# Mutating a minibinder against a CBS domain protein

The site on this CBS domain protein poses a problem of mixed chemistry. Its strands offer greasy side chains, while acids, arginines and exposed backbone lie close by. Covering nonpolar surface is usually favorable, but covering a polar group strips away its water, so a binder has to supply a partner in return.

The target sequence: MLHDIRVDHYMAKQPVVLTPDMSIDAAIKTLLQHRISGAPVVHDGLLVGIFSEADCLSDMLQSGYYEMSSGLVRDVMSAGADTIHPSQSILDAAELFKQRGRRRLPVVDDLGVVVGQISRRDVLRALDDLAHKTSPKQNSPATH

The starting minibinder, 63 residues long: MTDDERRQRAARIALRREQWAALARIEAQGNPELSRRALIEGMRLMAEVDRAMGRPSYNDWGR

The two are predicted to dock like this:
């Protein structure tokens, strides 16, 4: 049953993360290099926001273009984020994806520390494993 | 985008920069627990400001 399967069994344990003091230019290059559309922003292990392609495009259309030294991730990132706990179920993750229209969620423990990332694809992998009774993978990278 | 939207963005960024500067001063005091609490409270404030200025707190990685 999906409600018996924990998020930490299917989450990516080493997601690509950004820092709040990274330049927007460096952050964009990181997203492009890893072929991802956004990433959690982490300060001292704690989740402080989400930086995404949508944030970049919205800010560029409003602000015009900055010189190379003008903008940091923390200036334009989304400060609030939906998260899920590593001990919550894959069913909890699926419900959040449906309710909130998310494709990914940072996995955050009781201390606010980012311990992973769970995606819709990870949920699909869990469904497939239940149907074929295969063991979950120990680690998976974040995917689109 | 409207002039009102540009002013709201500028105000939001200015407030964020003030909050990060305040956090840096607290972190310089070398108290990890105070630094953690200040960070959590600062992010809560920044999220509240985003909502009040009409910027959604929702983010979609690759929507």
């Amino acid at each position: 049953m999906l409600h018996d399967i924990r998020v930490d069994h299917y989450m990516a344990k080493q997601p690509v993360v950004l820092t709040p003091d990274m330049s927007i230019d460096a952050a964009i290059k990181t997203l492009l290099q890893h072929r991802i559309s956004g990433a959690p922003v982490v300060h001292d292990g704690l989740l402080v926001g989400i930086f995404s392609e949508a944030d970049c495009l919205s800010d560029m259309l409003q602000s015009g273009y900055y010189e190379m030294s003008s903008g940091l991730v923390r200036d334009v990132m989304s400060a609030g984020a939906d998260t899920i706990h590593p001990s919550q179920s894959i069913l909890d993750a699926a419900e959040l994806f449906k309710q909130r229209g998310r494709r990914r969620l940072p996995v955050v423990d009781d201390l606010g520390v980012v311990v992973g990332q769970i995606s819709r694809r990870d949920v699909l992998r869990a469904l497939d494993d239940l149907a074929h009774k295969t063991s979950p993978k120990q680690n998976s990278p974040a995917t689109h | 985008m409207t002039d009102d939207e540009r002013r709201q963005r500028a105000a939001r960024i200015a407030l964020r920069r003030e909050q990060w500067a305040a956090l840096a001063r607290i972190e310089a005091q070398g108290n990890p627990e105070l630094s953690r609490r200040a960070l959590i409270e600062g992010m809560r404030l920044m999220a509240e400001v985003d909502r009040a200025m009409g910027r959604p707190s929702y983010n979609d990685w690759g929507r």

Nothing here was measured in a lab; the structures and binding outcomes are all computational predictions.

The binder met the target with two helices and a trailing loop. Helix 1 ran past target D59, D75 and H43, helix 2 lay against target V48 and A79, and the loop set binder W61 among target P40, I50 and P106. A script chose the mutations, and each mutant was built on the running best and compared with it.

1. M43→A shortened a helix 2 methionine that rested against target V48 and A79. Per the model, this probably left recognition of the target intact. Alanine still reached V48 but lost A79, suggesting that the long side chain contributed little. The starting design remained the running best.

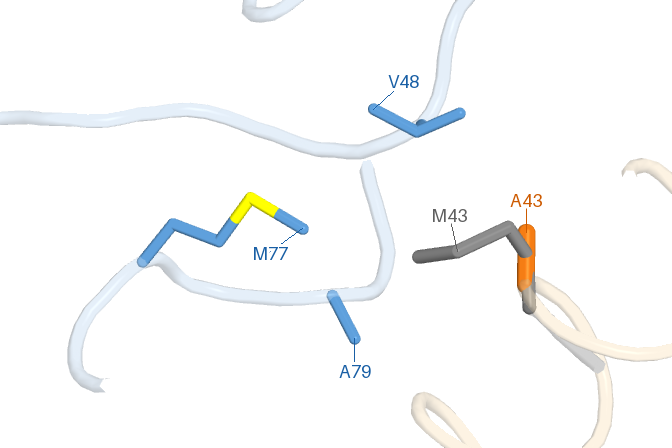
M43→A beside target V48, M77 and A79, with the old side chain in gray, the new one in orange and target residues in blue. Throughout, dashed lines are the polar contacts of just the one model drawn; the text counts only contacts that most of the models share.

2. L39→I moved the branch point of a helix 2 side chain that touched target H43, L46 and V48. The sequence containing it was predicted to bind more tightly and became the running best. Isoleucine kept H43 and L46 but let go of V48, while binder E27 settled against target H43. The fit around that histidine may have mattered more than the breadth of contact.

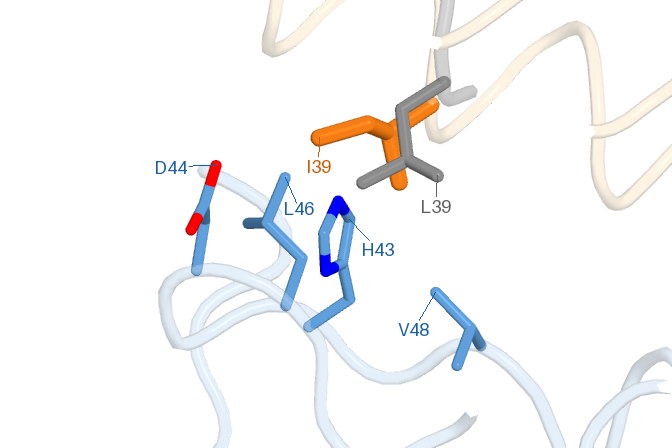
L39→I with target H43, D44, L46 and V48.

3. R55→K changed a loop arginine that formed a salt bridge with target D55 and hydrogen bonds to the backbone of target V76 and M77. When it was introduced into the running best, predicted binding improved, and it was carried forward. Lysine retained the D55 and V76 interactions, and binder W61 gained contact with target S37. Its compact charged tip perhaps fitted more easily, though the contacts offer no clear explanation.

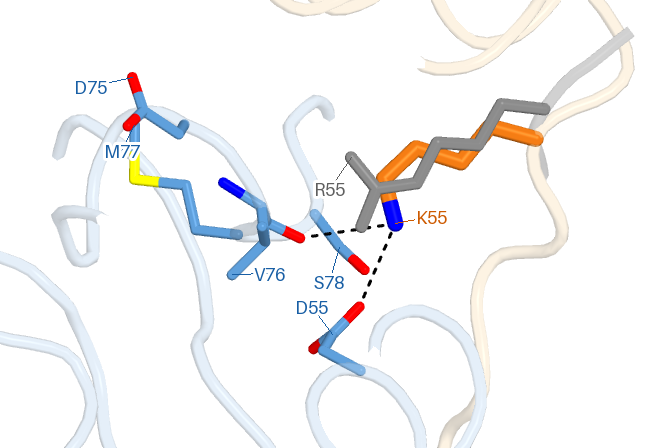
R55→K with target D55, V76 and M77.

4. R36→M replaced a helix 2 arginine that lay against target L46 and L111 and hydrogen-bonded to the L111 backbone. The mutation weakened modelled binding and was dropped. Methionine only grazed those leucines. A greasy side chain might seem a natural partner for them, but arginine's polar tip probably held its carbon stem in place.

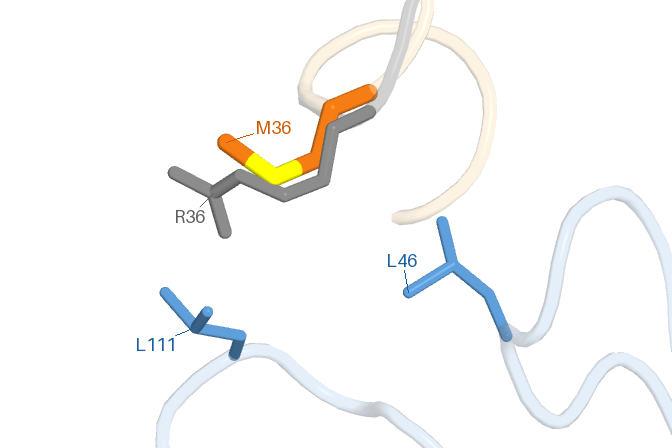
R36→M with target L46 and L111.

5. M1→F put an aromatic ring at the binder's N-terminus, where methionine touched target L61. Honestly, this mutant looked like a wash in the predictions, and it was not kept. Phenylalanine reached target Q62 as well as L61, but chain ends tend to be mobile, so extra contact there may be worth little.

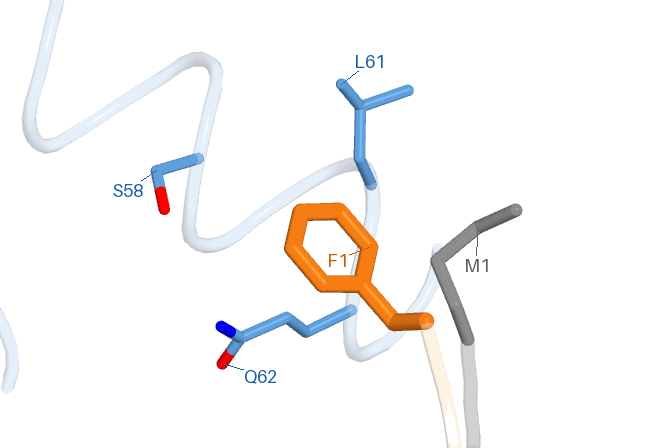
M1→F with target S58, L61 and Q62.

6. W20→R exchanged a helix 1 tryptophan nestled among target P20, H43, V48 and R74. Benchmarked against the running best, the variant ranked lower for predicted binding, so tryptophan stayed. Arginine found a salt bridge with target D21, but it gave up P20, H43 and V48 and brought its positive charge close to R74. The new ion pair apparently could not repay the lost packing and added repulsion.

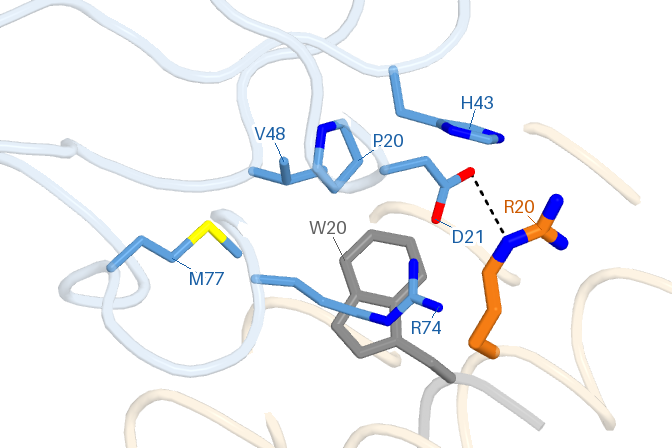
W20→R with target P20, D21, H43, V48 and R74.

7. R9→F + M46→I altered both helices. Binder R9 had paired with target D59 and leaned on Q62 and S63, while binder M46 only brushed target A79. Per the model, the pair probably impaired recognition, and it was discarded. Phenylalanine lay against D59 and S63, and isoleucine made firmer contact with A79. Covering an acid with a nonpolar ring is a plausible cost, even though binder R12 and K55 now paired with D59, but neither mutation was tested alone.

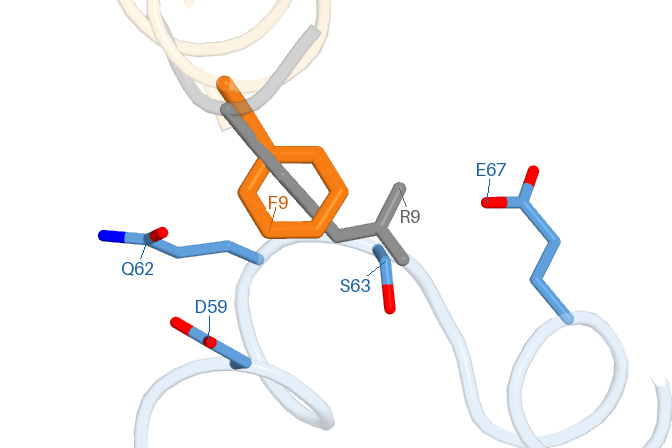
R9→F with target D59, Q62, S63 and E67.

8. M43→Q + R63→Q replaced the methionine on target V48 and the binder's last residue, which hardly reached target R102 and R103. The sequence containing both was predicted to bind with about the same tightness, so neither was adopted. Binder Q43 kept V48 and added a hydrogen bond to the target A79 backbone, while binder Q63 skimmed target R104. Removing a positive charge near arginines might have helped, but this one was probably too loosely engaged to matter.

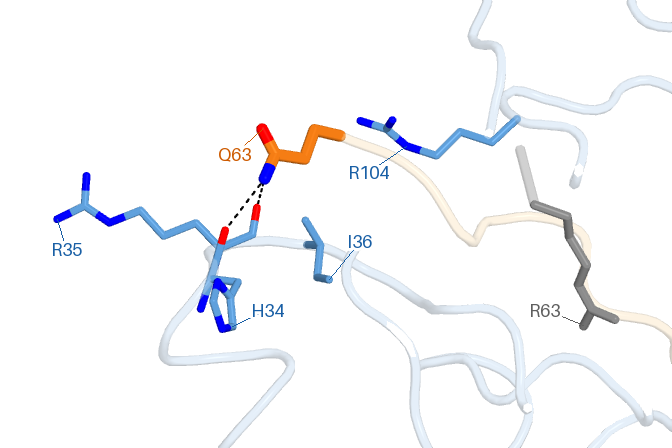
R63→Q with target H34, R35, I36 and R104, the old binder overlaid on the new pose.

9. G62→R added a long, charged side chain where the binder's tail made only glancing contact with target R103. When it was introduced into the running best, computed binding was essentially unchanged, and glycine stayed. Arginine rested against target G101. A flexible tail may let such a residue avoid nearby positive charges without gaining much of a hold.

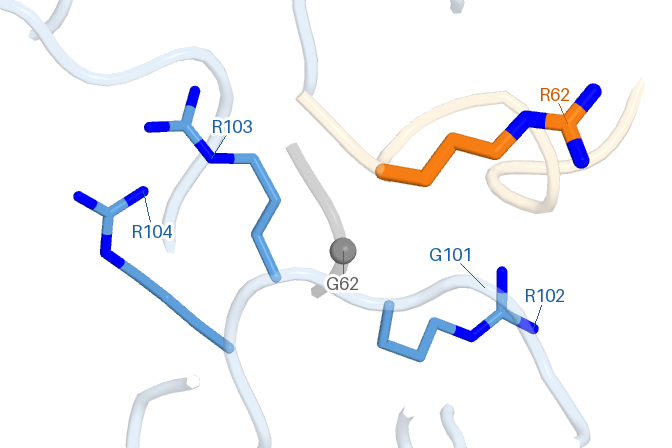
G62→R with target G101, R102, R103 and R104.

10. A47→D placed an acid on helix 2 where alanine touched target A79. The mutation left predicted binding about the same and was not retained. Aspartate contacted both A79 and target G80 but gained no charged partner. The position was presumably open enough for the carboxylate to remain in water.

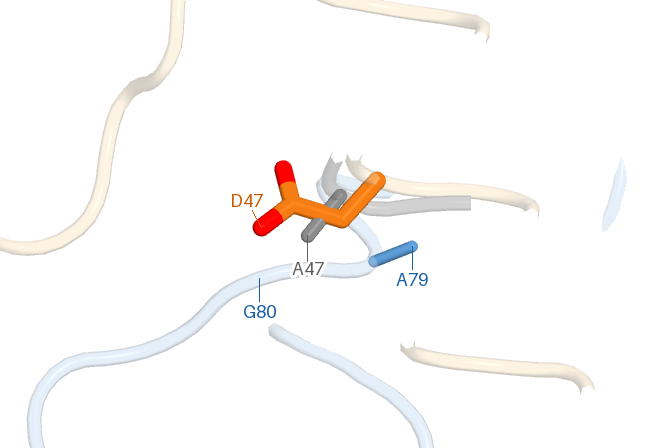
A47→D with target A79 and G80.

11. N59→W + G62→N changed the trailing loop, where binder N59 lay against target R102 and binder G62 grazed target R103. Honestly, the modelled mutant looked like a draw, and the running best stood. Tryptophan spread across target I50, R102, R104 and P106, and the new asparagine met R103. Binder W61 already used much of that patch, so another large ring may have had little to add.

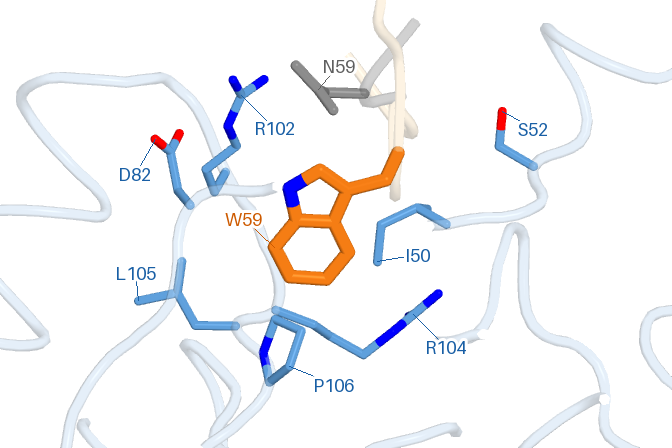
N59→W with target I50, R102, R104 and P106.

12. M43→Q, this time alone, replaced the methionine resting on target V48. Benchmarked against the running best, the variant ranked about equally for predicted binding and was set aside. Glutamine again held V48 and bonded to the target A79 backbone. An interface hydrogen bond replaces bonds to water, and that exchange may simply have broken even.

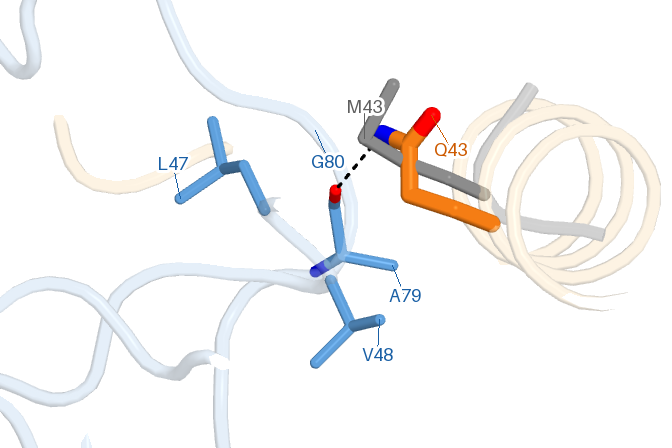
M43→Q with target L47, V48, A79 and G80.

13. D50→N neutralized a helix 2 aspartate that hydrogen-bonded to the backbone of target A79. Per the model, this probably impaired recognition severely, and aspartate was kept. Asparagine scarcely touched A79, and the salt bridge from binder K55 to target D55 also disappeared. A carboxylate is a stronger hydrogen-bond acceptor than an amide, and its charge may also have helped position the lysine. That would explain so large an effect from so small a change in shape.

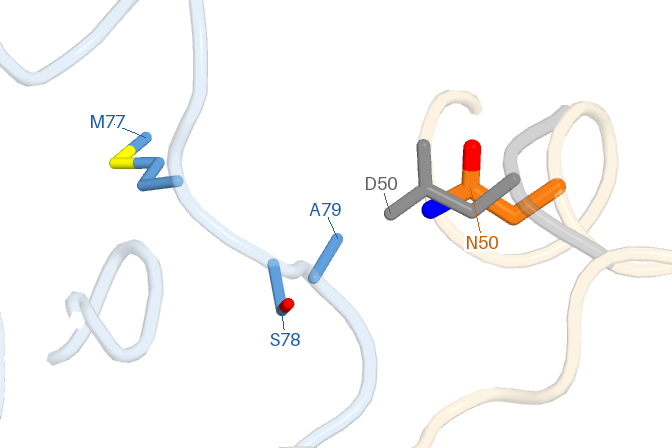
D50→N with target M77, S78 and A79.

14. E27→D shortened a helix 1 glutamate that touched and hydrogen-bonded to target H43 while sitting near the like charge of target D44. The sequence containing it was predicted to bind more loosely and was dropped. Aspartate lost its hold on H43 yet stayed close to D44. It apparently kept the repulsion while lacking the reach for the useful interaction.

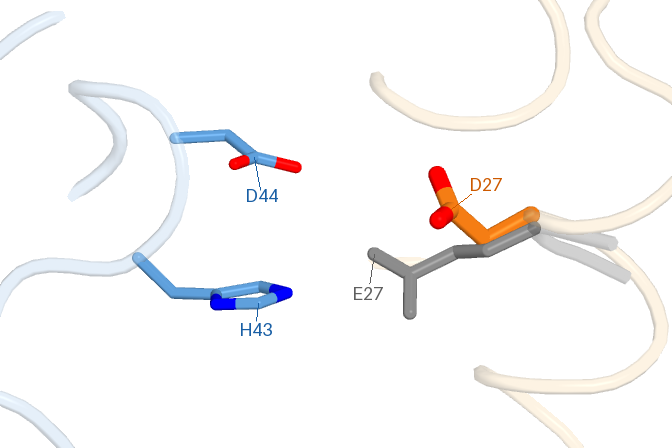
E27→D with target H43 and D44.

15. R63→N put a small amide at the binder's C-terminus, where arginine brushed target R102 and R103. When it was introduced into the running best, predicted binding hardly moved, so arginine remained. Asparagine made only faint contact with R103. As with the earlier glutamine, this side chain seemed too peripheral to make a difference.

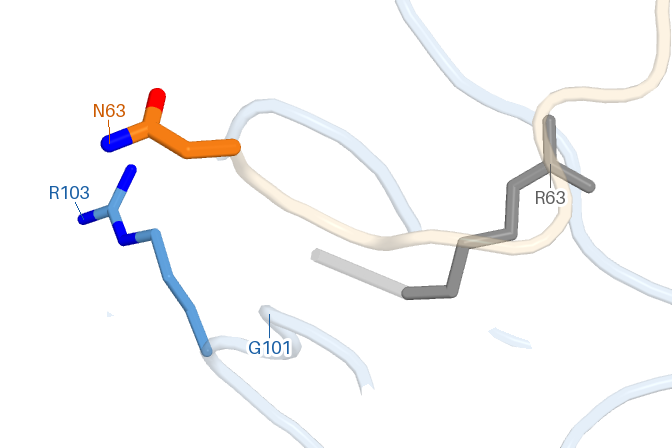
R63→N with target G101 and R103, the old binder superimposed on the new pose.

16. P56→I replaced a loop proline that lightly touched target S78. The mutation left computed binding essentially unchanged and was not carried forward. Isoleucine found no lasting contact with the target, which suggests that neither proline's rigidity nor its brush with S78 was important.

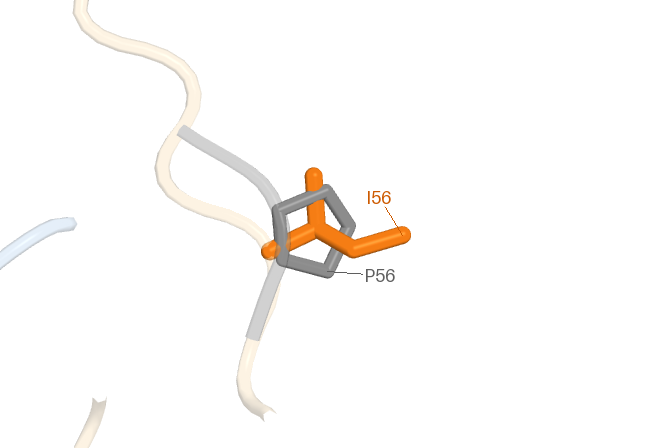
P56→I, with no target residue near enough to be drawn.

17. R9→H + I39→Y revisited both helices. Binder R9 formed a salt bridge with target D59 and touched Q62 and S63, while binder I39 lay on target H43 and L46. Honestly, this mutant looked like an improvement in the predictions, and it became the running best. Histidine sat against D59, Q62 and S63 and hydrogen-bonded to D59 and Q62, which phenylalanine's ring could not do. Tyrosine gave up L46 but both contacted and hydrogen-bonded to H43. Rings with polar groups may suit both spots, although the gain cannot be assigned to either mutation alone.

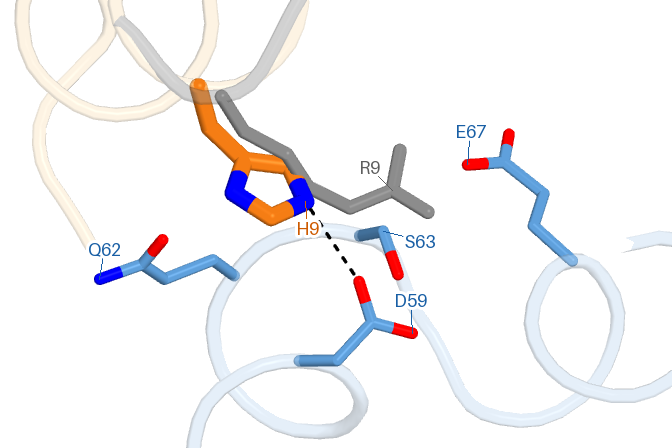
R9→H with target D59, Q62, S63 and E67.

The best design overall carried R9→H + L39→Y + R55→K, with position 39 having passed through isoleucine. Its predicted binding ranked far above that of the start, and its interface was modelled with confidence.

The final sequence: MTDDERRQHAARIALRREQWAALARIEAQGNPELSRRAYIEGMRLMAEVDRAMGKPSYNDWGR

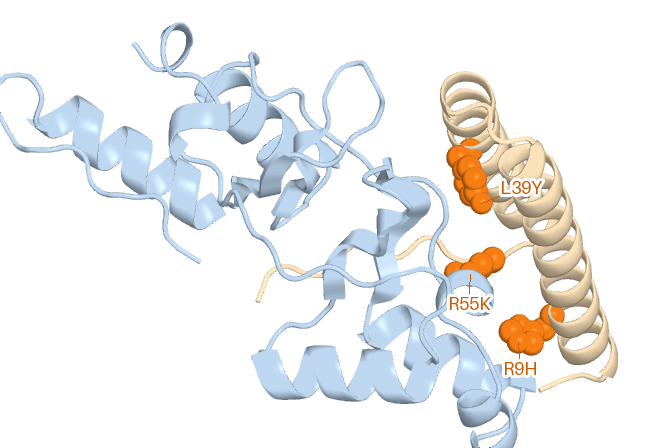
The whole final complex, with the target in pale blue, the binder in pale orange and side chains that differ from the start as orange spheres.

For this target, the predictions favor packing combined with well-placed polar groups. On binder helix 1, that means tryptophan at 20 over target P20 and V48, and glutamate at 27, long enough to reach target H43. Binder position 9 appears to want a side chain that can bond to target D59, and position 39 one that fits closely against target H43. Histidine and tyrosine, tested together, served those roles best.

The predictions also favor side chains that grip the target's backbone: arginine at binder 36 for target L111, and lysine at binder 55 for target V76, with a salt bridge to target D55. Aspartate at binder 50 belongs with them, since neutralizing it caused the largest predicted loss, although its bond to target A79 was not evident in the final complex. Binder W61 covered the patch around target P40, I50 and P106 in both the starting and final designs, but it was never mutated, so its importance is inferred from structure alone.

The changes to avoid are those that neutralize binder 50, shorten 27, remove the polar tip at 36, put a positive charge at 20 beside target R74, or possibly leave a purely nonpolar ring at 9. Binder positions 1, 43, 47, 56, 59, 62 and 63 tolerated the mutations tried without predicted gain, even when new contacts appeared.